The target is a HEAT repeat-containing protein from Pseudomonadota.

Target sequence: MSHYSKEELDRLLKSTDKNIVIDALMYLCFNIDDPEWIQDKCIEAIESGKDEDVRGLGITCIGHVARMYSQINRKKVMPVLEHQLSNESLSGRAQDALDDIESFVK

Starting antibody Fv, with heavy (HC) and light (LC) chains each numbered sequentially: VH: EVKLQESGGGLVQPGGSMKLSCVASGFTFSKSVMSWVRQSPEKGLEWVAEIDYKSKNYATHYAESVKGKFIISRDDSKSRLYLQMNSLRAEDTGIYYCVLRRGKDSVKFYWGQGTSVTVSS VL: DIQLTQSPAFMAASPGEKVTITCSVSSSILQLPLHWYQQKSETSPKPWIYGTSMLASGVPVRFSGSGSGTSYSLTISSMEAEDAATYYCQQSWSLPLTFGGGTKLEIK

Modelled complex:
């Protein structure tokens, strides 16, 4: 059974292989019980990612955090998601994440 | 609201050809991954093919069972997805669904209502 | 190819019973690309649970999903008559996308 620490995940997230980064994001989203840390990594992926699949996954994972924890850091998260509404390729995912926040976060 | 409507199904003899169509609205079709999924009593739900969007060079992928006889295509100007089915056999009988996701990392899949294909002599 | 095996293939439950349906995956996957659908007679499959545990819009909170690796489940905490349907799991980890064989759930 594979278990990655936050330190290992930080290294994997810096990989030049997008599949490694995607796998790391999928893992941390469900397997690290630290929603603030998860949100920070997702925001980094959205803002610093070069690949649309990586950036889209960052957005999707924020929606999952909202669903799982019923809490998000609105101050950090909302500007990032709202900015992506003007990005044609990511706007659908951004709207889906905003809908999750509206539905599940108090 | 995402809406997908399939058409073009019906009865066809073995060895025949048929072209399915799906018209789409309520999303940016040109930025969506489009797929066909079929359902039959014998095989259950079976992914058939998918086609990426323009910035992914319209890359296509097929299930092994249909490779070489089915051709997926799209017309972004009409928001339409197509499936050309050739050399049809009884095992291709089923309900064919148009399926959409916004990208390969997306978890939300949107389904049409399906069109029925029967391959029978 | 990744094979999904659902268990049981058929079950019936009385109103108020807890129901658990399992999806066994032939090789380990992550939770995000594992999904559940509900299908009733004469309709297309409806997205029900995304990414192992995210309920689709309009799905009652009595539904939940969980799992990791090779073992995933859908749970109904208290069965209601409207929950009678066939449930499918699906993976989007790799192509070909594959589906479980379904679990037909009936109300007693």
């Amino acid at each position: 059974m594979s278990h990655y620490s936050k330190e290992e995940l930080d290294r994997l997230l810096k990989s030049t292989d997008k599949n490694i980064v995607i796998d790391a994001l999928m893992y941390l989203c469900f397997n690290i019980d630290d929603p603030e840390w998860i949100q920070d990594k997702c925001i980094e992926a959205i803002e610093s990612g070069k690949d649309e699949d990586v950036r889209g996954l960052g957005i999707t994972c924020i929606g999952h955090v909202a669903r799982m924890y019923s809490q998000i850091n609105r101050k950090k998260v909302m500007p990032v998601l709202e900015h992506q509404l003007s990005n044609e390729s990511l706007s659908g995912r951004a709207q889906d994440a905003l809908d999750d926040i509206e539905s599940f976060v108090k | 609201e995402v809406k997908l409507q399939e058409s073009g199904g019906g009865l066809v003899q073995p060895g025949g050809s048929m072209k399915l169509s799906c018209v789409a609205s309520g999303f940016t079709f040109s930025k969506s991954v489009m797929s066909w999924v079929r359902q039959s009593p014998e095989k259950g739900l079976e992914w058939v093919a998918e086609i990426d969007y323009k910035s992914k060079n319209y890359a296509t992928h097929y299930a092994e069972s249909v490779k070489g006889k089915f051709i997926i295509s799209r017309d972004d100007s009409k928001s339409r997805l197509y499936l050309q089915m050739n050399s049809l056999r009884a095992e291709d009988t089923g309900i064919y669904y148009c399926v959409l996701r916004r990208g390969k990392d997306s978890v939300k899949f949107y389904w049409g209502q399906g069109t029925s294909v029967t391959v029978s002599s | 190819d990744i094979q999904l095996t659902q268990s049981p293939a058929f079950m019936a439950a009385s109103p108020g019973e807890k129901v658990t349906i399992t999806c066994s995956v032939s090789s380990s996957i992550l939770q995000l690309p594992l999904h559940w659908y509900q299908q009733k007679s004469e309709t297309s499959p409806k997205p029900w649970i995304y990414g192992t545990s995210m309920l689709a819009s309009g799905v009652p909170v009595r539904f939940s999903g969980s799992g990791s690796g090779t073992s995933y489940s859908l749970t109904i905490s208290s069965m209601e008559a409207e929950d009678a349907a066939t449930y499918y799991c699906q993976q989007s980890w790799s192509l070909p996308l594959t589906f479980g064989g379904g679990t037909k759930l009936e109300i007693k």

All structures and binding effects here, however believable, are computed rather than measured.

Problem: How does LC W93I affect the starting design?

Solution: It is predicted to be strongly deleterious. LC W93, in CDR-L3, rests against target M26, and the variant has no reliable modelled pose. Isoleucine probably cannot replace the broad indole surface.

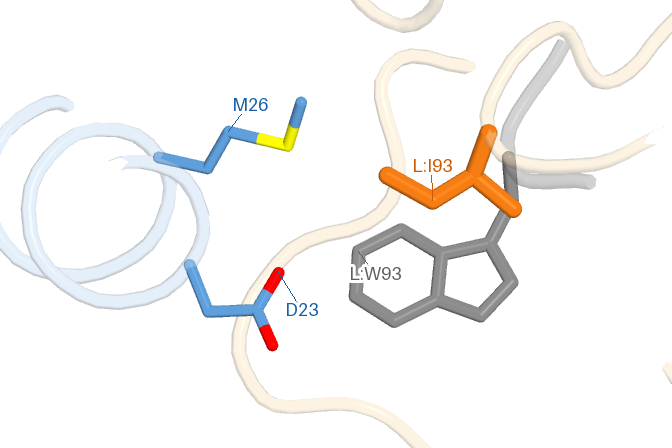
LC W93I overlaid on the earlier pose near target D23 and M26, with the old side chain gray, the new one orange and target residues blue. The close-ups each come from a single predicted structure, whose polar contacts are dashed; a bond that most other predictions lack is treated as absent in the text.

Problem: What does LC L32M/P33E do in CDR-L1?

Solution: The predicted effect is negative. LC L32 lies against target M26 and F30, while LC P33 grazes M26. Adding charge beside this nonpolar patch or freeing the loop from proline could hurt, but the variant's pose is uncertain and the edits cannot be separated.

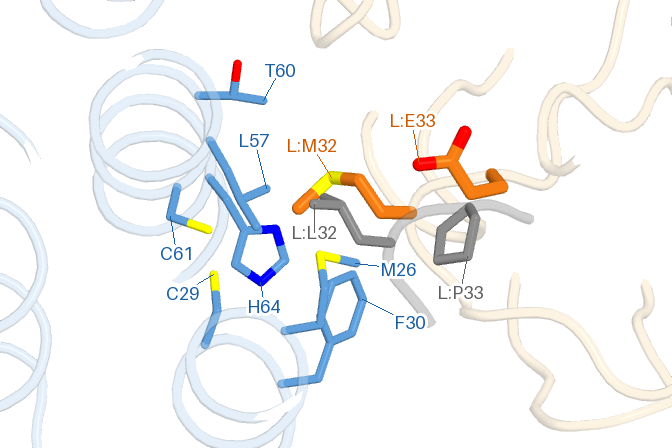
LC L32M/P33E near target M26, F30 and H64.

Problem: How does HC K31N/LC Q31M fare?

Solution: This variant is predicted to bind more weakly, with no dependable pose. HC K31, in CDR-H1, touches target E88, and LC Q31, in CDR-L1, contacts target F30 and hydrogen-bonds to target N31. Methionine lacks the amide for that bond, though either edit could be responsible.

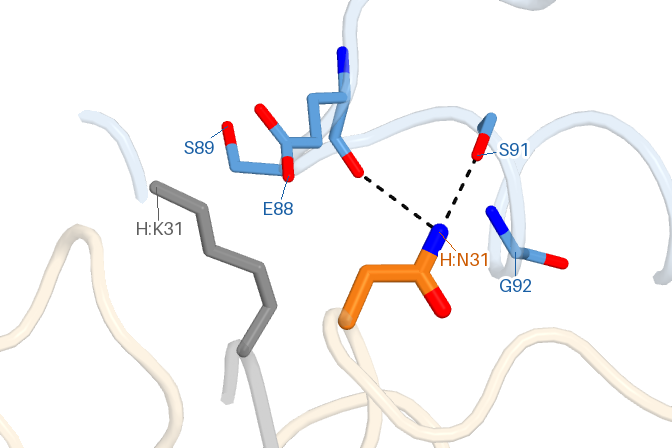
HC K31N near target E88, S89 and S91.

Problem: What about LC Q31D alone?

Solution: It is predicted to be highly deleterious. No clear pose emerges, but aspartate is shorter and charged, so it plausibly loses glutamine's reach to target N31 and sits poorly against target F30.

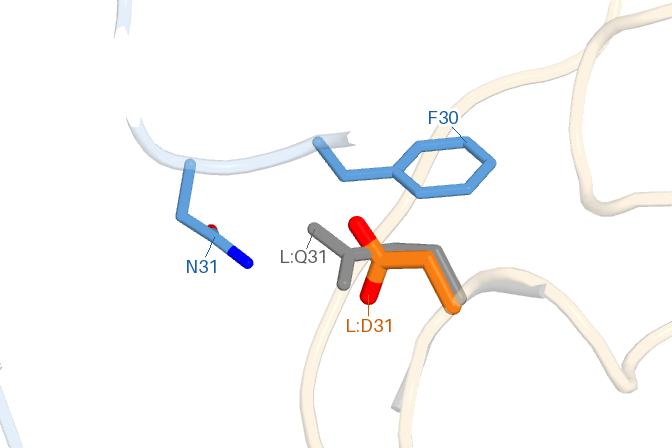
LC Q31D overlaid on the earlier pose near target F30 and N31.

Problem: What follows from LC M54K in CDR-L2?

Solution: The predicted effect is strongly negative. LC M54 nestles against target H64 and R67, and the variant cannot be placed reliably. Lysine likely brings an unwelcome positive charge next to that arginine.

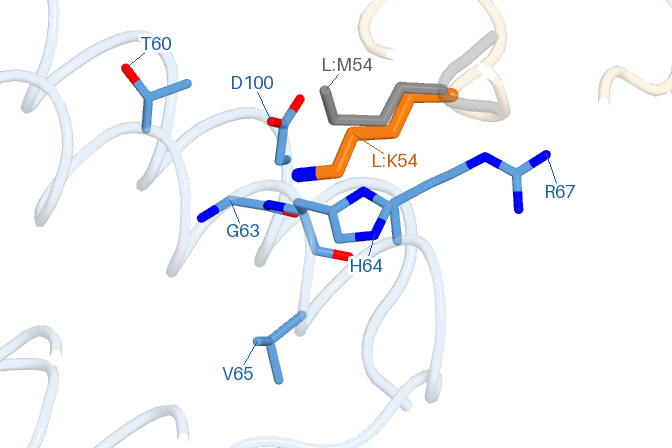
LC M54K overlaid on the earlier pose near target H64 and R67.

Problem: How does HC R102L/LC L32P compare with the working design?

Solution: It is predicted to bind much more weakly, and its pose is unresolved. HC R102, in CDR-H3, lies on target G92 and forms a salt bridge with target D96, which leucine cannot do. Proline may also disturb the fit of LC L32 against target M26 and F30.

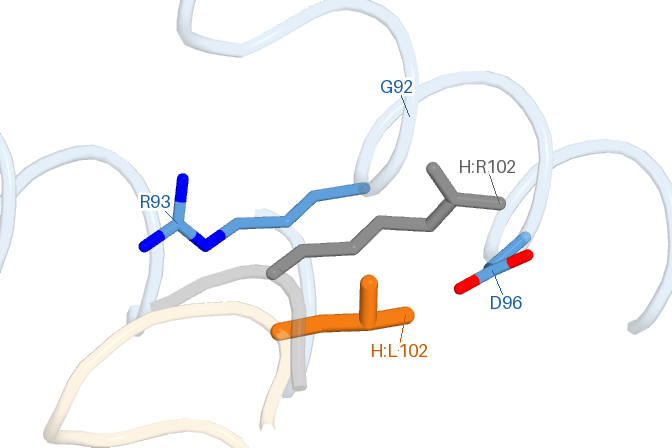
HC R102L overlaid on the earlier pose near target G92, R93 and D96.

Problem: What does HC R102S do by itself?

Solution: It is predicted to be strongly deleterious, leaving no trustworthy pose. Serine has neither the length to cover target G92 nor the charge to pair with target D96, so the loss of arginine may also suffice to explain the previous variant.

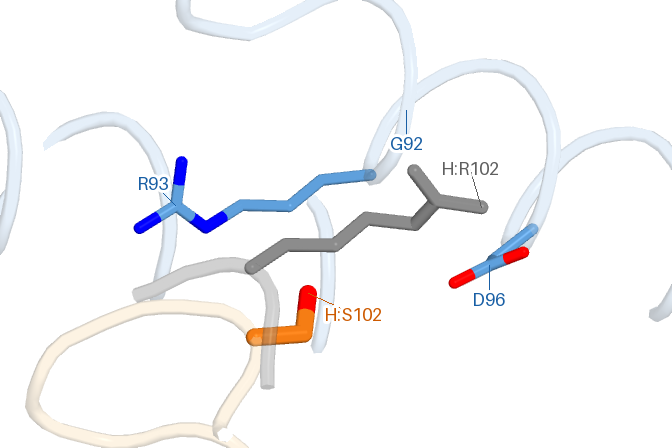
HC R102S overlaid on the earlier pose near target G92, R93 and D96.

Problem: What is the effect of LC M54R?

Solution: The predicted effect is sharply negative, again without a settled pose. Both basic replacements fare badly, suggesting that target H64 and R67 prefer an uncharged neighbor here.

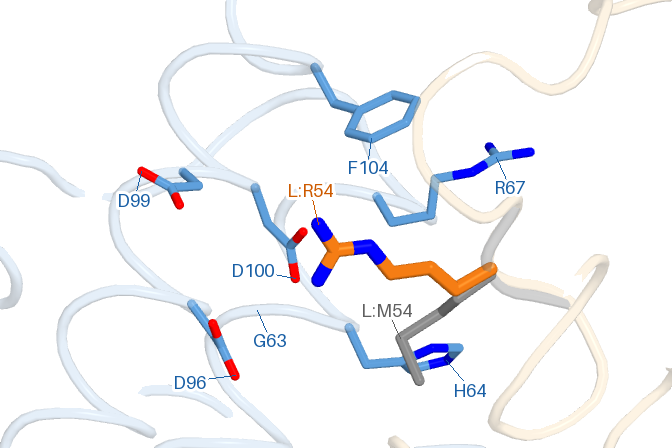
LC M54R overlaid on the earlier pose near target H64, R67 and D100.

Problem: How does HC K31N/K108R fare?

Solution: It is predicted to be beneficial and becomes the working design. Where lysine only touched target E88, HC N31 hydrogen-bonds to the E88 backbone and to target S91, and contacts target S89. In CDR-H3, HC R108 keeps the salt bridge to target D100 and trades the one to D96 for a bond to its backbone, although it approaches the like-charged target R67. HC S55 also gains a hydrogen bond to target E52.

The added hydrogen bonds may explain the gain, but neither edit is isolated. The result does cast suspicion on LC Q31M in the earlier pair.

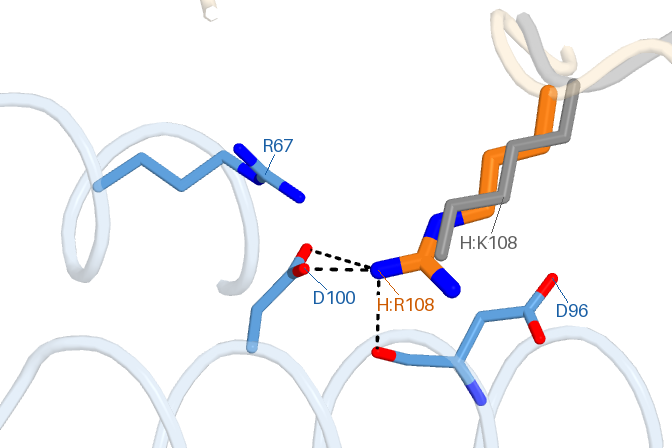
HC K108R near target R67, D96 and D100.

Problem: What happens with HC D105Y in CDR-H3?

Solution: The variant is predicted to bind more tightly and is carried forward. The aspartate formed a salt bridge with target R93 and a hydrogen bond to the target L57 backbone, but sat near the like-charged target D53. Tyrosine instead lies against target I22, M26 and D53. Nonpolar contact and relief of repulsion apparently outweigh the lost polar bonds, including one from the HC R102 backbone to target R93.

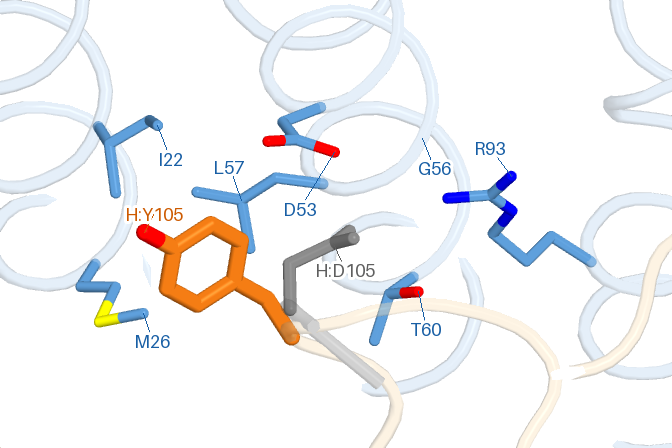
HC D105Y near target I22, M26, D53 and R93.

Problem: What does the framework edit LC Y50Q do?

Solution: The predicted effect is positive, and the edit joins the working design. Tyrosine simply leans on target R67, whereas glutamine hydrogen-bonds to it. A neutral amide seems a better partner for this arginine.

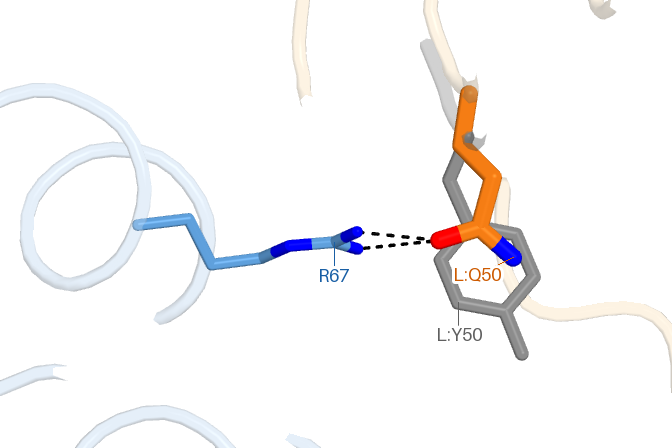
LC Y50Q beside target R67.

Problem: How does LC S53F in CDR-L2 fare?

Solution: It is predicted to be deleterious. Serine only brushes target F30 and phenylalanine packs against it, but HC Y105 loses contact with target D53. The bulky ring may shift the fit elsewhere.

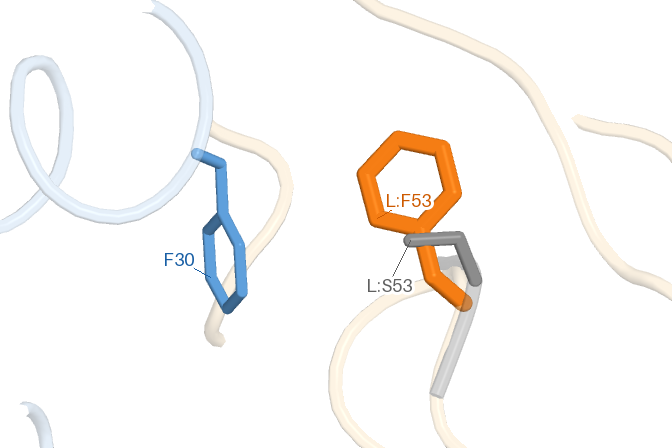
LC S53F beside target F30.

Problem: What is the outcome of HC R102H?

Solution: Binding is predicted to be weaker. Histidine preserves arginine's contacts with target G92, R93 and D96 and adds hydrogen bonds to the last two. HC Y105 gains target L57, while LC L32 loses target H64. These contacts do not readily explain the decline, though losing positive charge near target D96 would fit all three replacements tried.

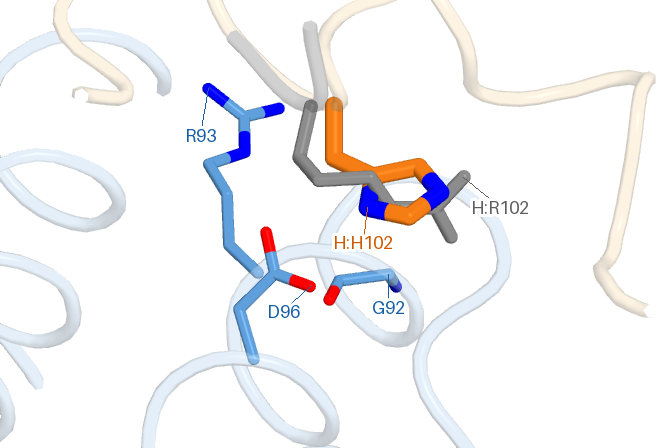
HC R102H near target G92, R93 and D96.

Problem: What does LC Q50N do to the working design?

Solution: The predicted effect is negative. Asparagine, one carbon shorter, hardly reaches target R67, and the hydrogen bond disappears. New contacts from HC Y53 to target E52 and from LC L30 to target Y27 apparently do not compensate.

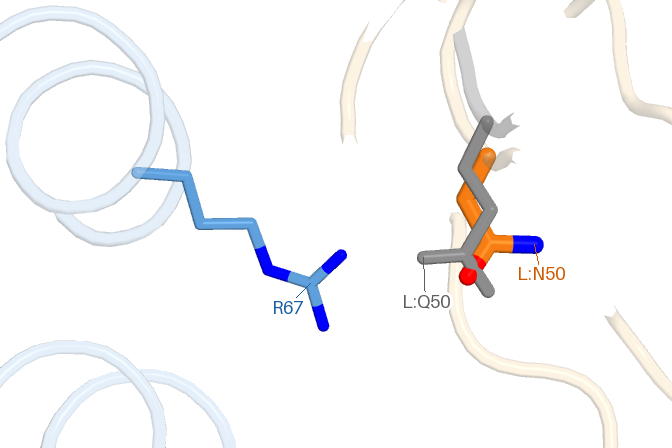
LC Q50N beside target R67.

Problem: How does HC Y105I/LC G51V compare?

Solution: It is predicted to bind far more weakly. Isoleucine keeps target I22 and M26 but exchanges target D53 for L57. In CDR-L2, valine presses on target F30, which glycine only skims. HC R108 gains a salt bridge to target D96, but HC Y110 loses its hydrogen bond there and LC L32 leaves target H64. Either the missing ring or added bulk at the glycine could be the cause.

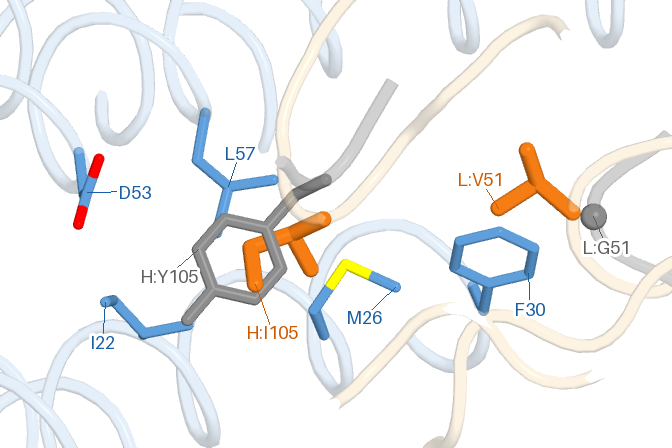
HC Y105I/LC G51V near target I22, M26, F30, D53 and L57.

Problem: What comes of HC S106Y/Y110R in CDR-H3?

Solution: The pair is predicted to be strongly deleterious. HC S106 lightly touches target T60 and R93, and its replacement hydrogen-bonds to target D96. HC R110 loses tyrosine's bond to D96 and finds no stable partner. Despite gains elsewhere, HC Y105, V107 and R108 each lose a contact, suggesting that one or both edits unsettle the loop.

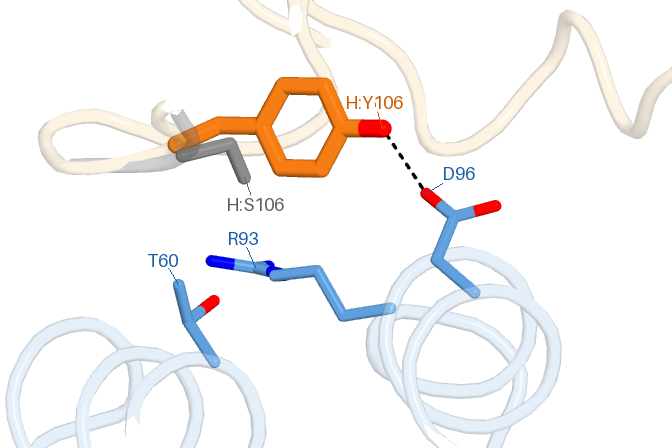
HC S106Y near target T60, R93 and D96.

Problem: What is the effect of LC S53A?

Solution: It is predicted to be neutral, so the working design keeps serine. Alanine and LC T52 gain contact with target F30, while LC L32 and M54 lose it. Packing seems to be redistributed without net gain.

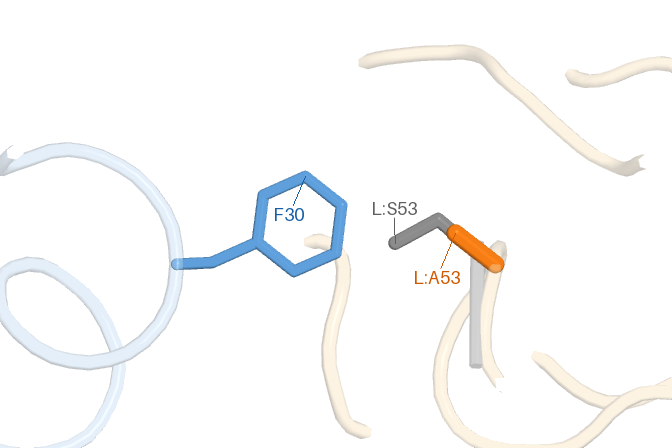
LC S53A beside target F30.

Problem: What does HC S106R do?

Solution: The predicted effect is strongly negative, with no reliable pose. A long, charged side chain may not fit where serine sits by target T60 and R93, which would agree with the result for the tyrosine-containing pair.

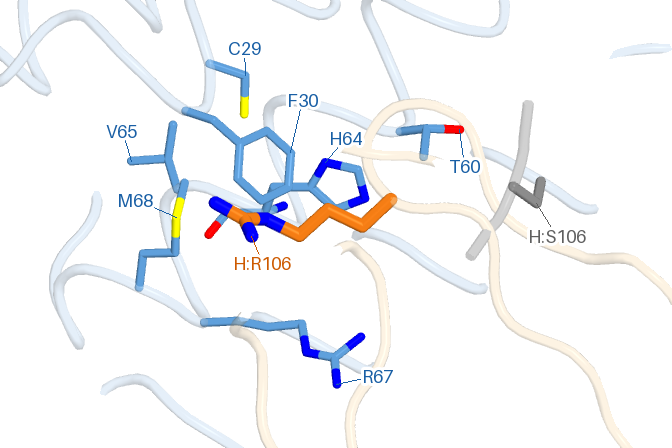
HC S106R overlaid on the earlier pose near target T60, H64 and R67.

The best design carries HC K31N/D105Y/K108R and LC Y50Q. It is predicted to bind much more tightly than the start, with a confidently modelled interface.

Final sequence: VH: EVKLQESGGGLVQPGGSMKLSCVASGFTFSNSVMSWVRQSPEKGLEWVAEIDYKSKNYATHYAESVKGKFIISRDDSKSRLYLQMNSLRAEDTGIYYCVLRRGKYSVRFYWGQGTSVTVSS VL: DIQLTQSPAFMAASPGEKVTITCSVSSSILQLPLHWYQQKSETSPKPWIQGTSMLASGVPVRFSGSGSGTSYSLTISSMEAEDAATYYCQQSWSLPLTFGGGTKLEIK

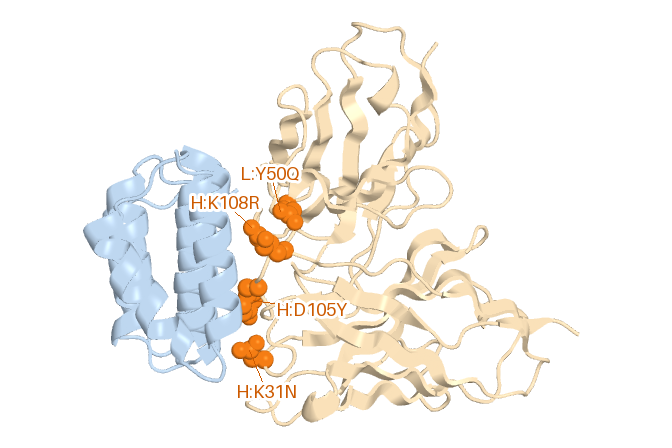
The final complex, with the target pale blue, the binder pale orange and side chains that differ from the start as orange spheres.

Against this target, the predictions favor covering the nonpolar patch of I22, M26 and F30 with aromatic or aliphatic side chains: HC Y105, LC W93 and LC L32. At its edge, LC Q31 offers target N31 a long, neutral amide. Around target H64 and R67, they favor uncharged LC M54 and a glutamine at LC 50, long enough to hydrogen-bond.

The target's acidic D96 and D100 suit arginines at HC 102 and 108, supported by HC Y110. HC N31 supplies hydrogen bonds at target E88 and S91, although its benefit is seen only together with HC R108.

The predictions argue against positive charge at LC 54, aspartate at LC 31 or HC 105, replacing LC W93 or HC R102, and bulk at LC 53 or HC 106. Extra local contacts are no guarantee of gain, especially when others are lost elsewhere.